Redesigning a minibinder against amidophosphoribosyltransferase

Target, amidophosphoribosyltransferase from Brumimicrobium: MYLKAYLLMKSKLLKIGKQYFEGITSLIFPHFCVVCGSELNQKTEHLCFSCEEELHYTYFEKYEDYSIADQVFWGRLNIENVFALLYYEAGTSTKKILHHIKYSEGVDLAHFMGKMLARKLKNNPKFADIEVLLPVPIHSKKKFSRGYNQSLLIAKGVSEELGIPILDVLYRKRHDKSQTRKSKEERYENVKDKFALKKGALLGVKHVMIIDDVLTTGATLEFAARAVFEDDKNVKVSLGTLAVAH

Starting binder: SRKAIYKAMEKLQKAFLARLDDNDDDDDDDDDDGGGSSSSSRRDLSSYSPEDLEAFATYRERMAAYRAEYKAAE

Modelled complex:
């Protein structure tokens, strides 16, 4: 039968064509390191080896106890473990990376950084029993202007490395009509009621990780975690981010 | 292959979310007056049929099996 030989040949030709097409597109549309601007050979790369090696890693995966990221939530709610890949400081490589993710069509960069995050979590007992990844949902206005959810893309990178499924089941509540007349401070004071979880999504789940790009005050992650605890107060909630403001 | 297993996991997840969305049509209609008591309503699973609850449990079992296979294929 010639069909099997045809299908095998077609598969090989598609692979060869893909490699050839990527080579041509890199000559026409060069791909550069986000940090230093060095030319990169592969579309899957976003940092040169030197810049990747020199990132301001937290090394929180090496801690046996708690880090400064965990301390953000002390006295606020019971978070199991908090992880951040990088320190966020002005004028650093971290700022360049996060800016590119948010404002420069950073779909592939967000996914790549999610894989880096996952490699730090791999084989770490604190994160070994995480069953589900919950990306923080994006505001509708940011989705319109940006076209993607960076937390979902980060979560995809983590999911592919660790084999942990993503449930995109956290959502932002619609704006209440009464809020159109409130001050900005009053609208920000209502953040804790901004998240909800789809009913039944976490039935029987014992440990989740909520994914976002940056941990600053912790308000967004706190209120996302509260939506999970309102569904089941006994579920363990860990938090994963690309960066922590120190 | 690991890629094939991961695609199977994504397909299973998509089917689960679609079933979940089909059952979540009534929760966000009418909270302009009593909007403060949302926590108890989010935990109310009585709107799901026994068939749906069994499908959710089956999803978790199948997903756990795929995850084990995915890890073994590393």
């Amino acid at each position: 039968m010639y069909l099997k030989a045809y299908l095998l040949m077609k598969s090989k030709l598609l692979k060869i064509g893909k490699q050839y097409f990527e080579g041509i597109t890199s000559l026409i549309f060069p791909h550069f390191c986000v940090v230093c601007g060095s030319e990169l050979n592969q579309k899957t790369e976003h940092l040169c080896f030197s810049c990747e090696e020199e990132l301001h890693y937290t090394y929180f995966e090496k801690y046996e106890d708690y880090s400064i990221a965990d301390q953000v939530f002390w006295g606020r709610l019971n978070i199991e473990n908090v992880f951040a890949l990088l320190y966020y400081e002005a004028g650093t490589s971290t700022k360049k990376i996060l800016h590119h993710i948010k404002y420069s069509e950073g779909v592939d960069l967000a996914h790549f950084m999610g894989k880096m995050l996952a490699r730090k979590l791999k084989n770490n007992p604190k994160f070994a029993d995480i069953e589900v990844l919950l990306p923080v949902p994006i505001h509708s206005k940011k989705k319109f202007s940006r076209g993607y959810n960076q937390s979902l893309l980060i979560a995809k990178g983590v999911s592919e490395e660790l084999g942990i499924p993503i449930l995109d089941v956290l959502y932002r509540k619609r704006h209440d009509k009464s809020q159109t007349r409130k001050s900005k401070e009053e609208r920000y004071e209502n953040v804790k009621d901004k998240f909800a979880l789809k009913k039944g999504a976490l039935l029987g789940v014992k440990h989740v990780m909520i994914i976002d790009d940056v941990l600053t005050t912790g308000a967004t992650l706190e209120f996302a975690a509260r939506a999970v605890f309102e569904d089941d107060k006994n579920v363990k909630v860990s938090l994963g981010t690309l960066a922590v403001a120190h | 292959s690991r890629k094939a297993i991961y695609k199977a996991m994504e397909k299973l997840q998509k089917a689960f979310l679609a079933r979940l969305d089909d059952n979540d049509d009534d929760d966000d209609d009418d909270d302009d007056d009593g909007g403060g008591s949302s926590s108890s309503s989010r935990r109310d699973l009585s709107s799901y049929s026994p068939e749906d609850l069994e499908a959710f449990a089956t999803y978790r079992e199948r997903m756990a099996a795929y995850r084990a296979e995915y890890k073994a294929a590393e």

All structures and effects on binding described here are computed, not measured.

The first variant, S41→G + A65→P, has far lower predicted affinity than the starting design, which remains the baseline. Loop residue S41 only grazes target K199, and A65, in the binder's second helix, makes no lasting target contact. The variant cannot be placed reliably on the target. Proline lacks the backbone NH a helix relies on, so a distorted helix is the likely cause.

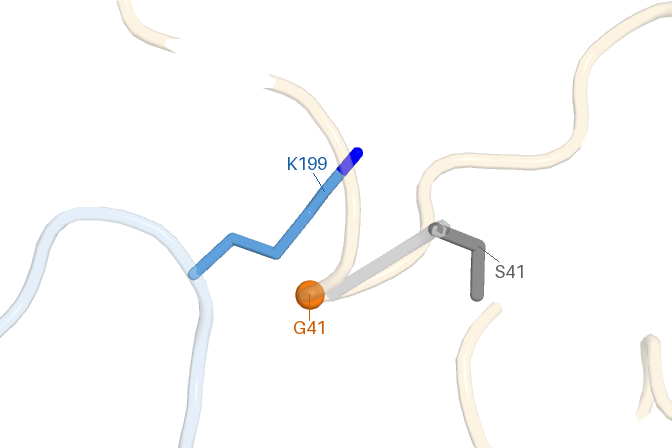
S41→G near target K199, overlaid on the baseline pose, with the old side chain gray, the new residue orange and target residues blue. These views use one predicted model apiece and draw its polar contacts as dashes; only those that persist from model to model count as bonds in the text.

F56→Y + R60→T pushes predicted binding sharply downward. Tyrosine rests on target L203 as phenylalanine does, but the short threonine loses arginine's packing against target V205 and only brushes G204. The binder also sits differently, perhaps for lack of that reach.

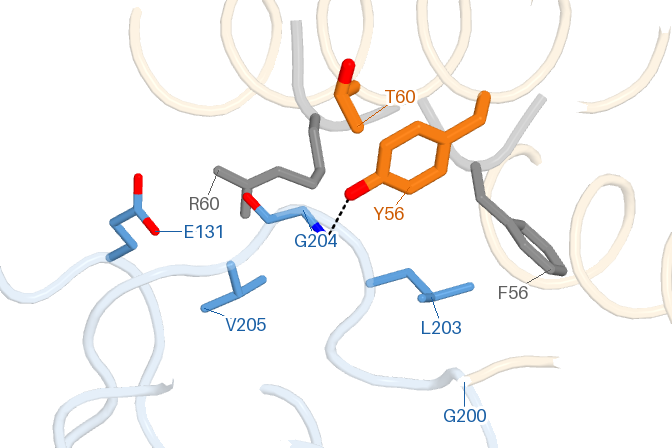
F56→Y + R60→T beside target L203, G204 and V205.

If Q13→H + R67→Y is applied, binding is expected to fall steeply. In the baseline, Q13 hydrogen-bonds to the backbone of target I166, while R67 bonds to the backbone of target I130 and G163 and lies against I164 and P165. No dependable pose emerges, possibly because rigid rings fit poorly where flexible chains lay.

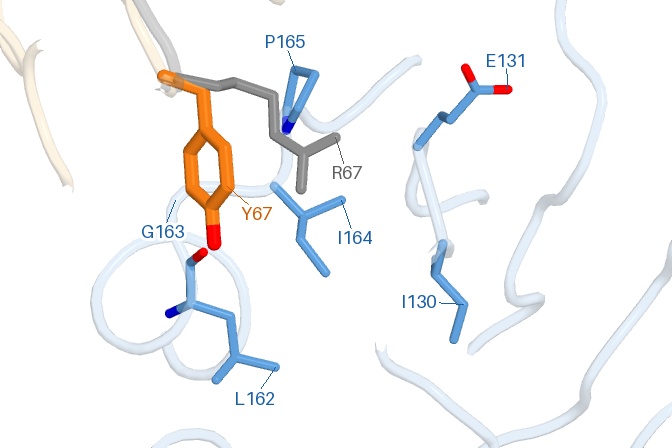
R67→Y overlaid on the baseline pose, near target I130, G163, I164 and P165.

With Q13→I + R67→L, predicted affinity is greatly diminished, and the pose is again uncertain. Aliphatic side chains might seem suited to target I164 and I166, but they cannot donate hydrogen bonds to the exposed backbone there, which may matter more.

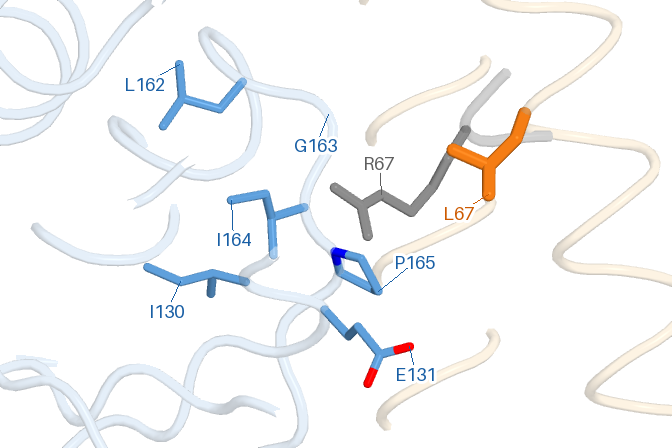
R67→L superimposed on the baseline pose, with target I130 and G163 to P165.

F16→Y + R60→Y moves modelled binding downward. Y16 keeps its packing on target L167 and bonds to the backbone of G200 and A201, while Y60 bonds to the backbone of target A201 and L203. Binder L20, however, loses its packing on target G200. The new hydrogen bonds may not repay the cost of stripping water from the hydroxyls.

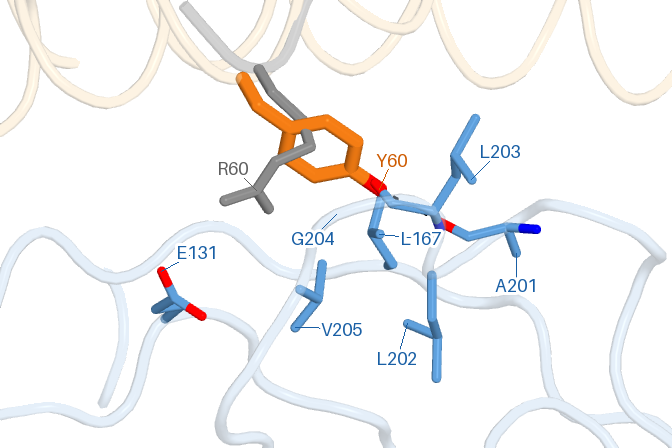
R60→Y with target A201, L203 and V205.

If the binder takes R60→T + R67→N, predicted binding goes far down. Both arginines, which lie against target V205 and I164 respectively, become short polar residues, and no clear pose results. Polarity without length appears insufficient in at least one of these places.

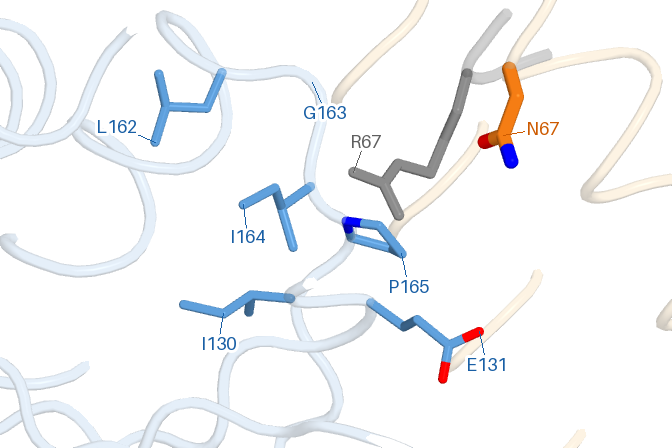
R67→N laid onto the baseline pose, near target I130, G163 and I164.

For Y6→I + Y48→F, computed affinity is far below the baseline. The changes remove hydrogen bonds from Y6 to target S159 and from Y48 to the backbone of target K199, along with the ring covering target S159 and E160. With no trustworthy pose, the separate costs are unknown.

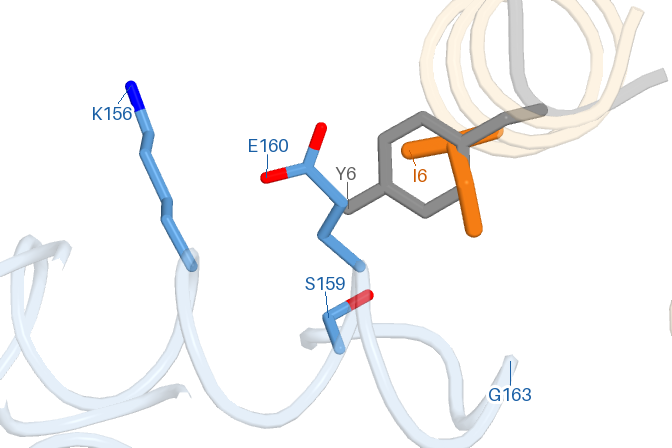
Y6→I beside target K156, S159 and E160.

Y6→Q + S47→Q drives predicted binding strongly downward. Position 47 has no stable contact either way, whereas Q6 scarcely reaches target S159 and E160. The binder shifts, and among other losses its F16 leaves target L167. Together with the previous variant, this suggests that tyrosine's ring and hydroxyl are hard to replace at position 6.

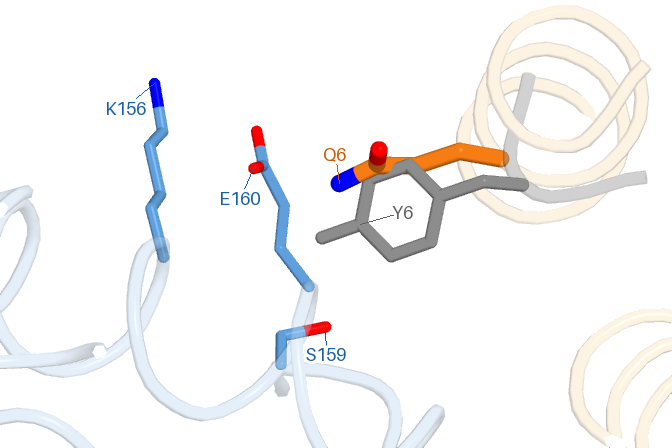
Y6→Q beside target K156, S159 and E160.

If D21→E + Y70→F is introduced, binding is predicted to stay about flat. Glutamate preserves the salt bridge to target K198. F70 gives up a hydrogen bond to the backbone of target E160 but, in a shifted pose, extends its packing from target G163 to E161 and L162. The trade appears even, and the baseline stands.

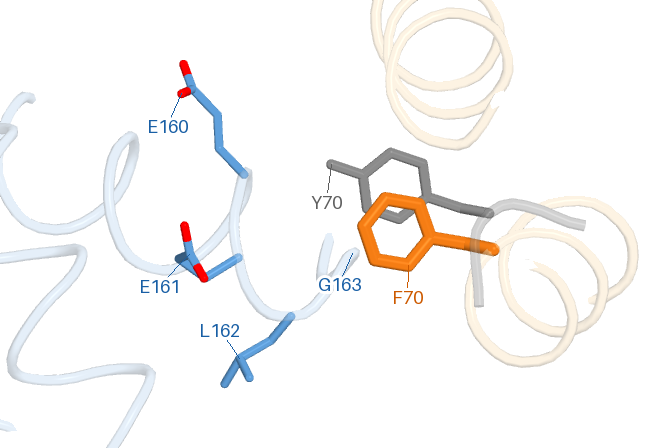
Y70→F with target E160 to G163.

Under R60→Y + E74→Q, predicted affinity drops a long way. Y60 adds a backbone hydrogen bond to target A201 and packing on L203, while neutral Q74 loses the salt bridge to target K122. The lost charge pair may contribute, but Y60 also appears in an earlier weakened variant, so either change could be responsible.

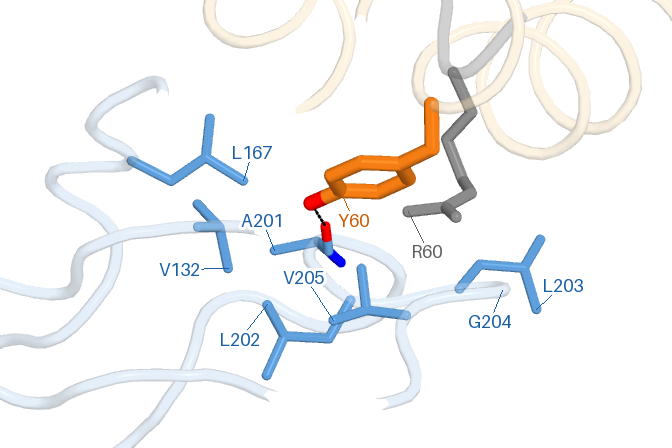
R60→Y among target A201, L203 and V205.

Basically, D24→H + R43→P moves predicted binding nowhere, and neither change is kept. H24 packs against target K199 and bonds to its backbone, where aspartate only skims it, while P43 gives up most of arginine's contact with target D231. These loop effects may cancel, or both may be small.

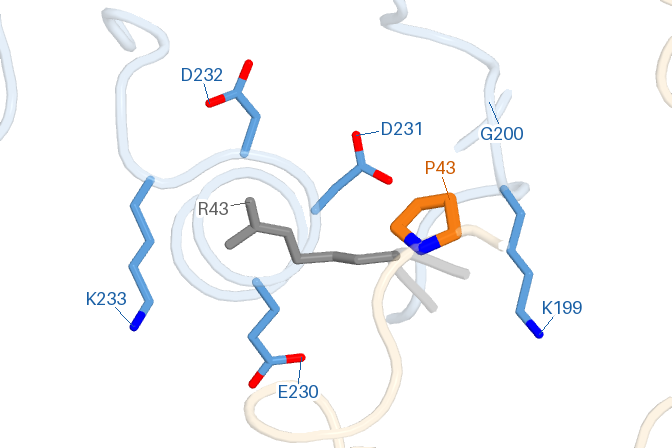
R43→P near target G200 and D231.

If R43→M + Y48→W is applied, modelled binding falls heavily, leaving no reliable pose. In the baseline, R43 leans on target D231 and Y48 bonds to the backbone of target K199. Since the previous variant tolerates losing R43, suspicion falls on tryptophan, which is bulkier than tyrosine and lacks its hydroxyl.

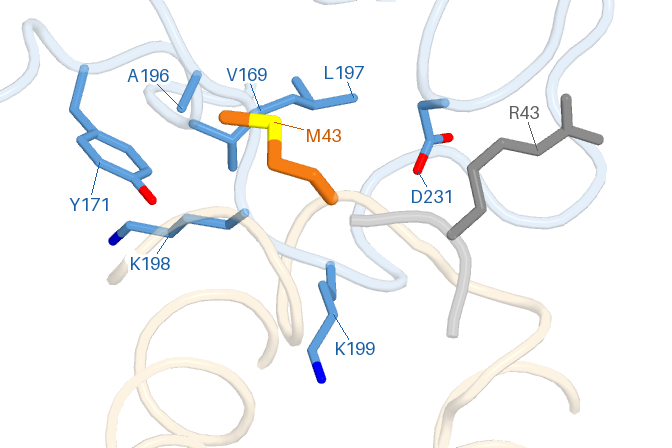
R43→M overlaid on the baseline pose, with target K198, K199 and D231.

With F56→S + Y70→W, predicted affinity improves, giving a new baseline. W70 trades the backbone bond to target E160 for packing across E161, L162 and G163, at the end of a target helix. S56 still meets target L203, and binder Y48 now packs there too, moving its hydrogen bond from target K199 to G200. The broad indole may cover the helix end better, or serine may make room for Y48. The salt bridge from binder E74 to target K122 disappears, so it seems dispensable here.

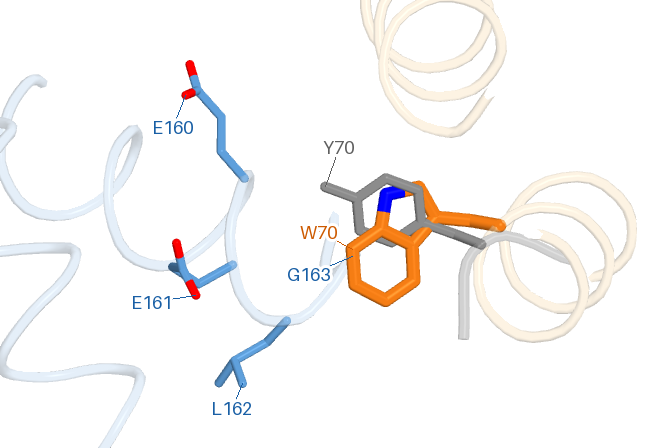
Y70→W with target E160 to G163.

L20→K + G35→H pushes expected binding far below this new baseline. Position 35 makes no lasting contact in either form. K20 bonds to the backbone of target K199 but abandons leucine's packing on G200 and A201, and binder F16 loses its hold on target L167 and A201. A charge probably disrupts this nonpolar cluster.

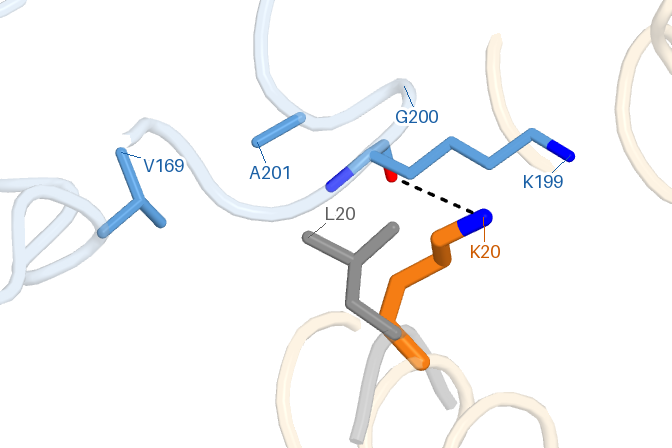
L20→K beside target K199, G200 and A201.

If the binder receives D29→N + Y59→E, predicted binding goes down sharply, and its placement becomes uncertain. D29 has no persistent contact and Y59 only brushes target P165 and L167, so the contacts explain little. Glutamate may be unwelcome by that hydrophobic patch, or the ring may support the binder's fold.

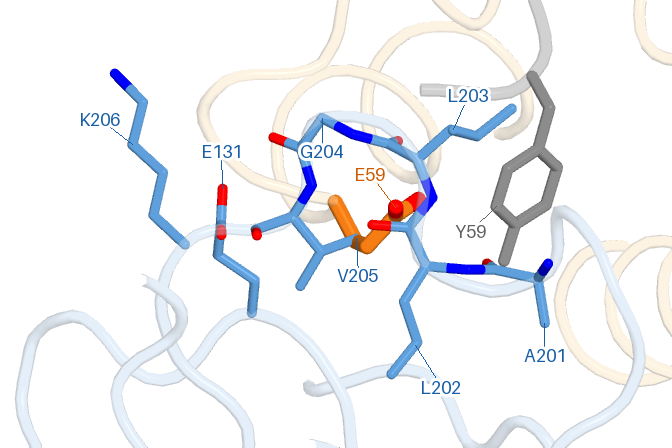
Y59→E laid onto the baseline pose, with target E131 and A201 to K206.

For Q13→T + D52→T, computed affinity rises, and both changes join the baseline. T13 loses glutamine's hydrogen bond to the backbone of target I166 and only skims that strand. T52 comes lightly against target G200 and L203, where aspartate has no steady partner. These contacts do not explain the gain, though removing a charge near target L203 might help.

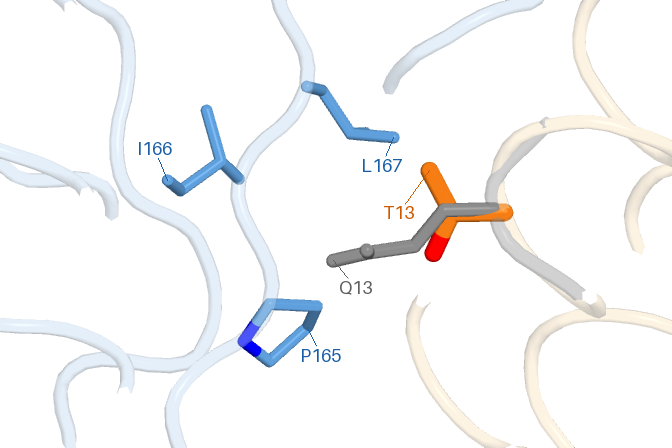
Q13→T beside target P165, I166 and L167.

T13→Q + R60→Y sends predicted binding downward. Q13 regains its bond to the backbone of target I166, and Y60 replaces arginine's packing on target G204 with packing on V205 and a backbone bond to A201. Either change could carry the cost, but added hydrogen bonds again fail to bring improvement.

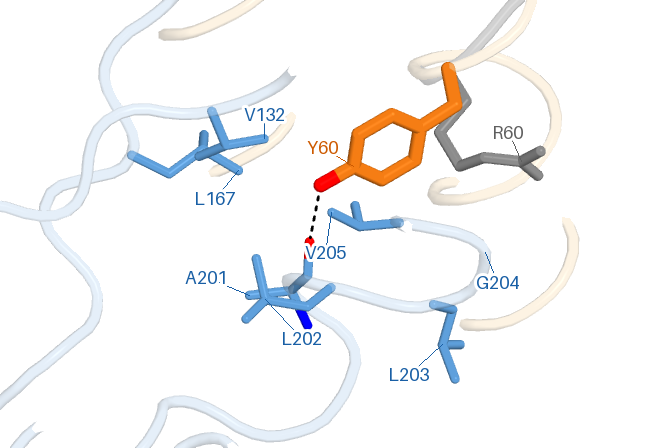
R60→Y near target A201, G204 and V205.

If S38→L + S41→G is applied, binding is expected to stay level, and the baseline is unchanged. Position 38 forms no stable contact, and position 41 exchanges a glancing touch on target K233 for equally faint ones on E230 to D232. This tolerance of G41 supports proline as the problem in the first variant.

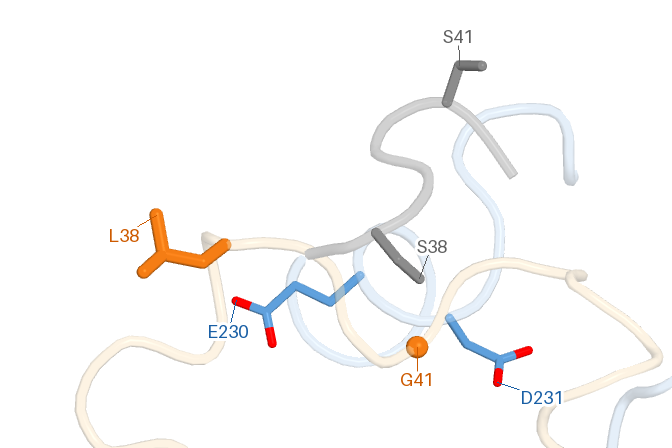
S38→L + S41→G near target E230 and D231, with the old binder laid onto the new pose.

The best design carries Q13→T + D52→T + F56→S + Y70→W and is predicted to bind far better than the start, with a confidently modelled interface.

Final sequence: SRKAIYKAMEKLTKAFLARLDDNDDDDDDDDDDGGGSSSSSRRDLSSYSPETLEASATYRERMAAYRAEWKAAE

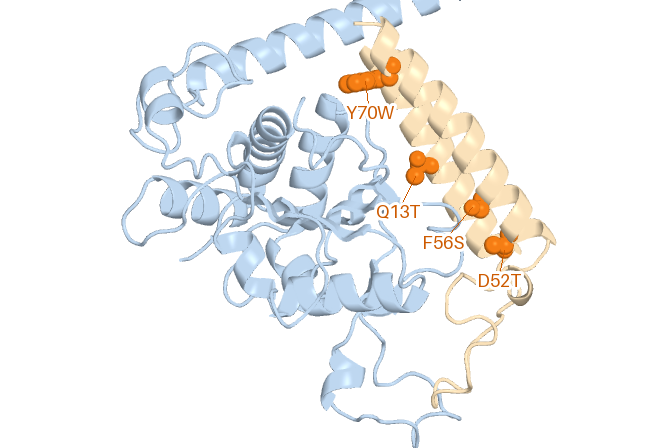
The final complex, with the target pale blue, the binder pale orange and side chains that differ from the start as orange spheres.

The predictions favor a binder that covers the target's helix end at S159 to G163 with aromatic rings, tyrosine at position 6 and tryptophan at 70. They favor nonpolar packing alongside, with binder M9 on target G163, M63 on target P165, F16 and Y59 on target L167, L17 on target V169, and L20 on target G200 and A201. Binder Y48 and a small S56 share target L203, and threonines at 13 and 52 are favored as a pair. Long arginines at 60 and 67 reach the target loops at G204 and G163, while acidic residues at 21 and 27 pair with target K198 and K199.

Although every change is tested with a partner, the predictions argue against proline in the second helix, charge at binder positions 20 and 59, threonine or tyrosine at 60, and replacing Y6, Y48 or R67. On this surface, they tend to reward preserved packing more than extra hydrogen bonds.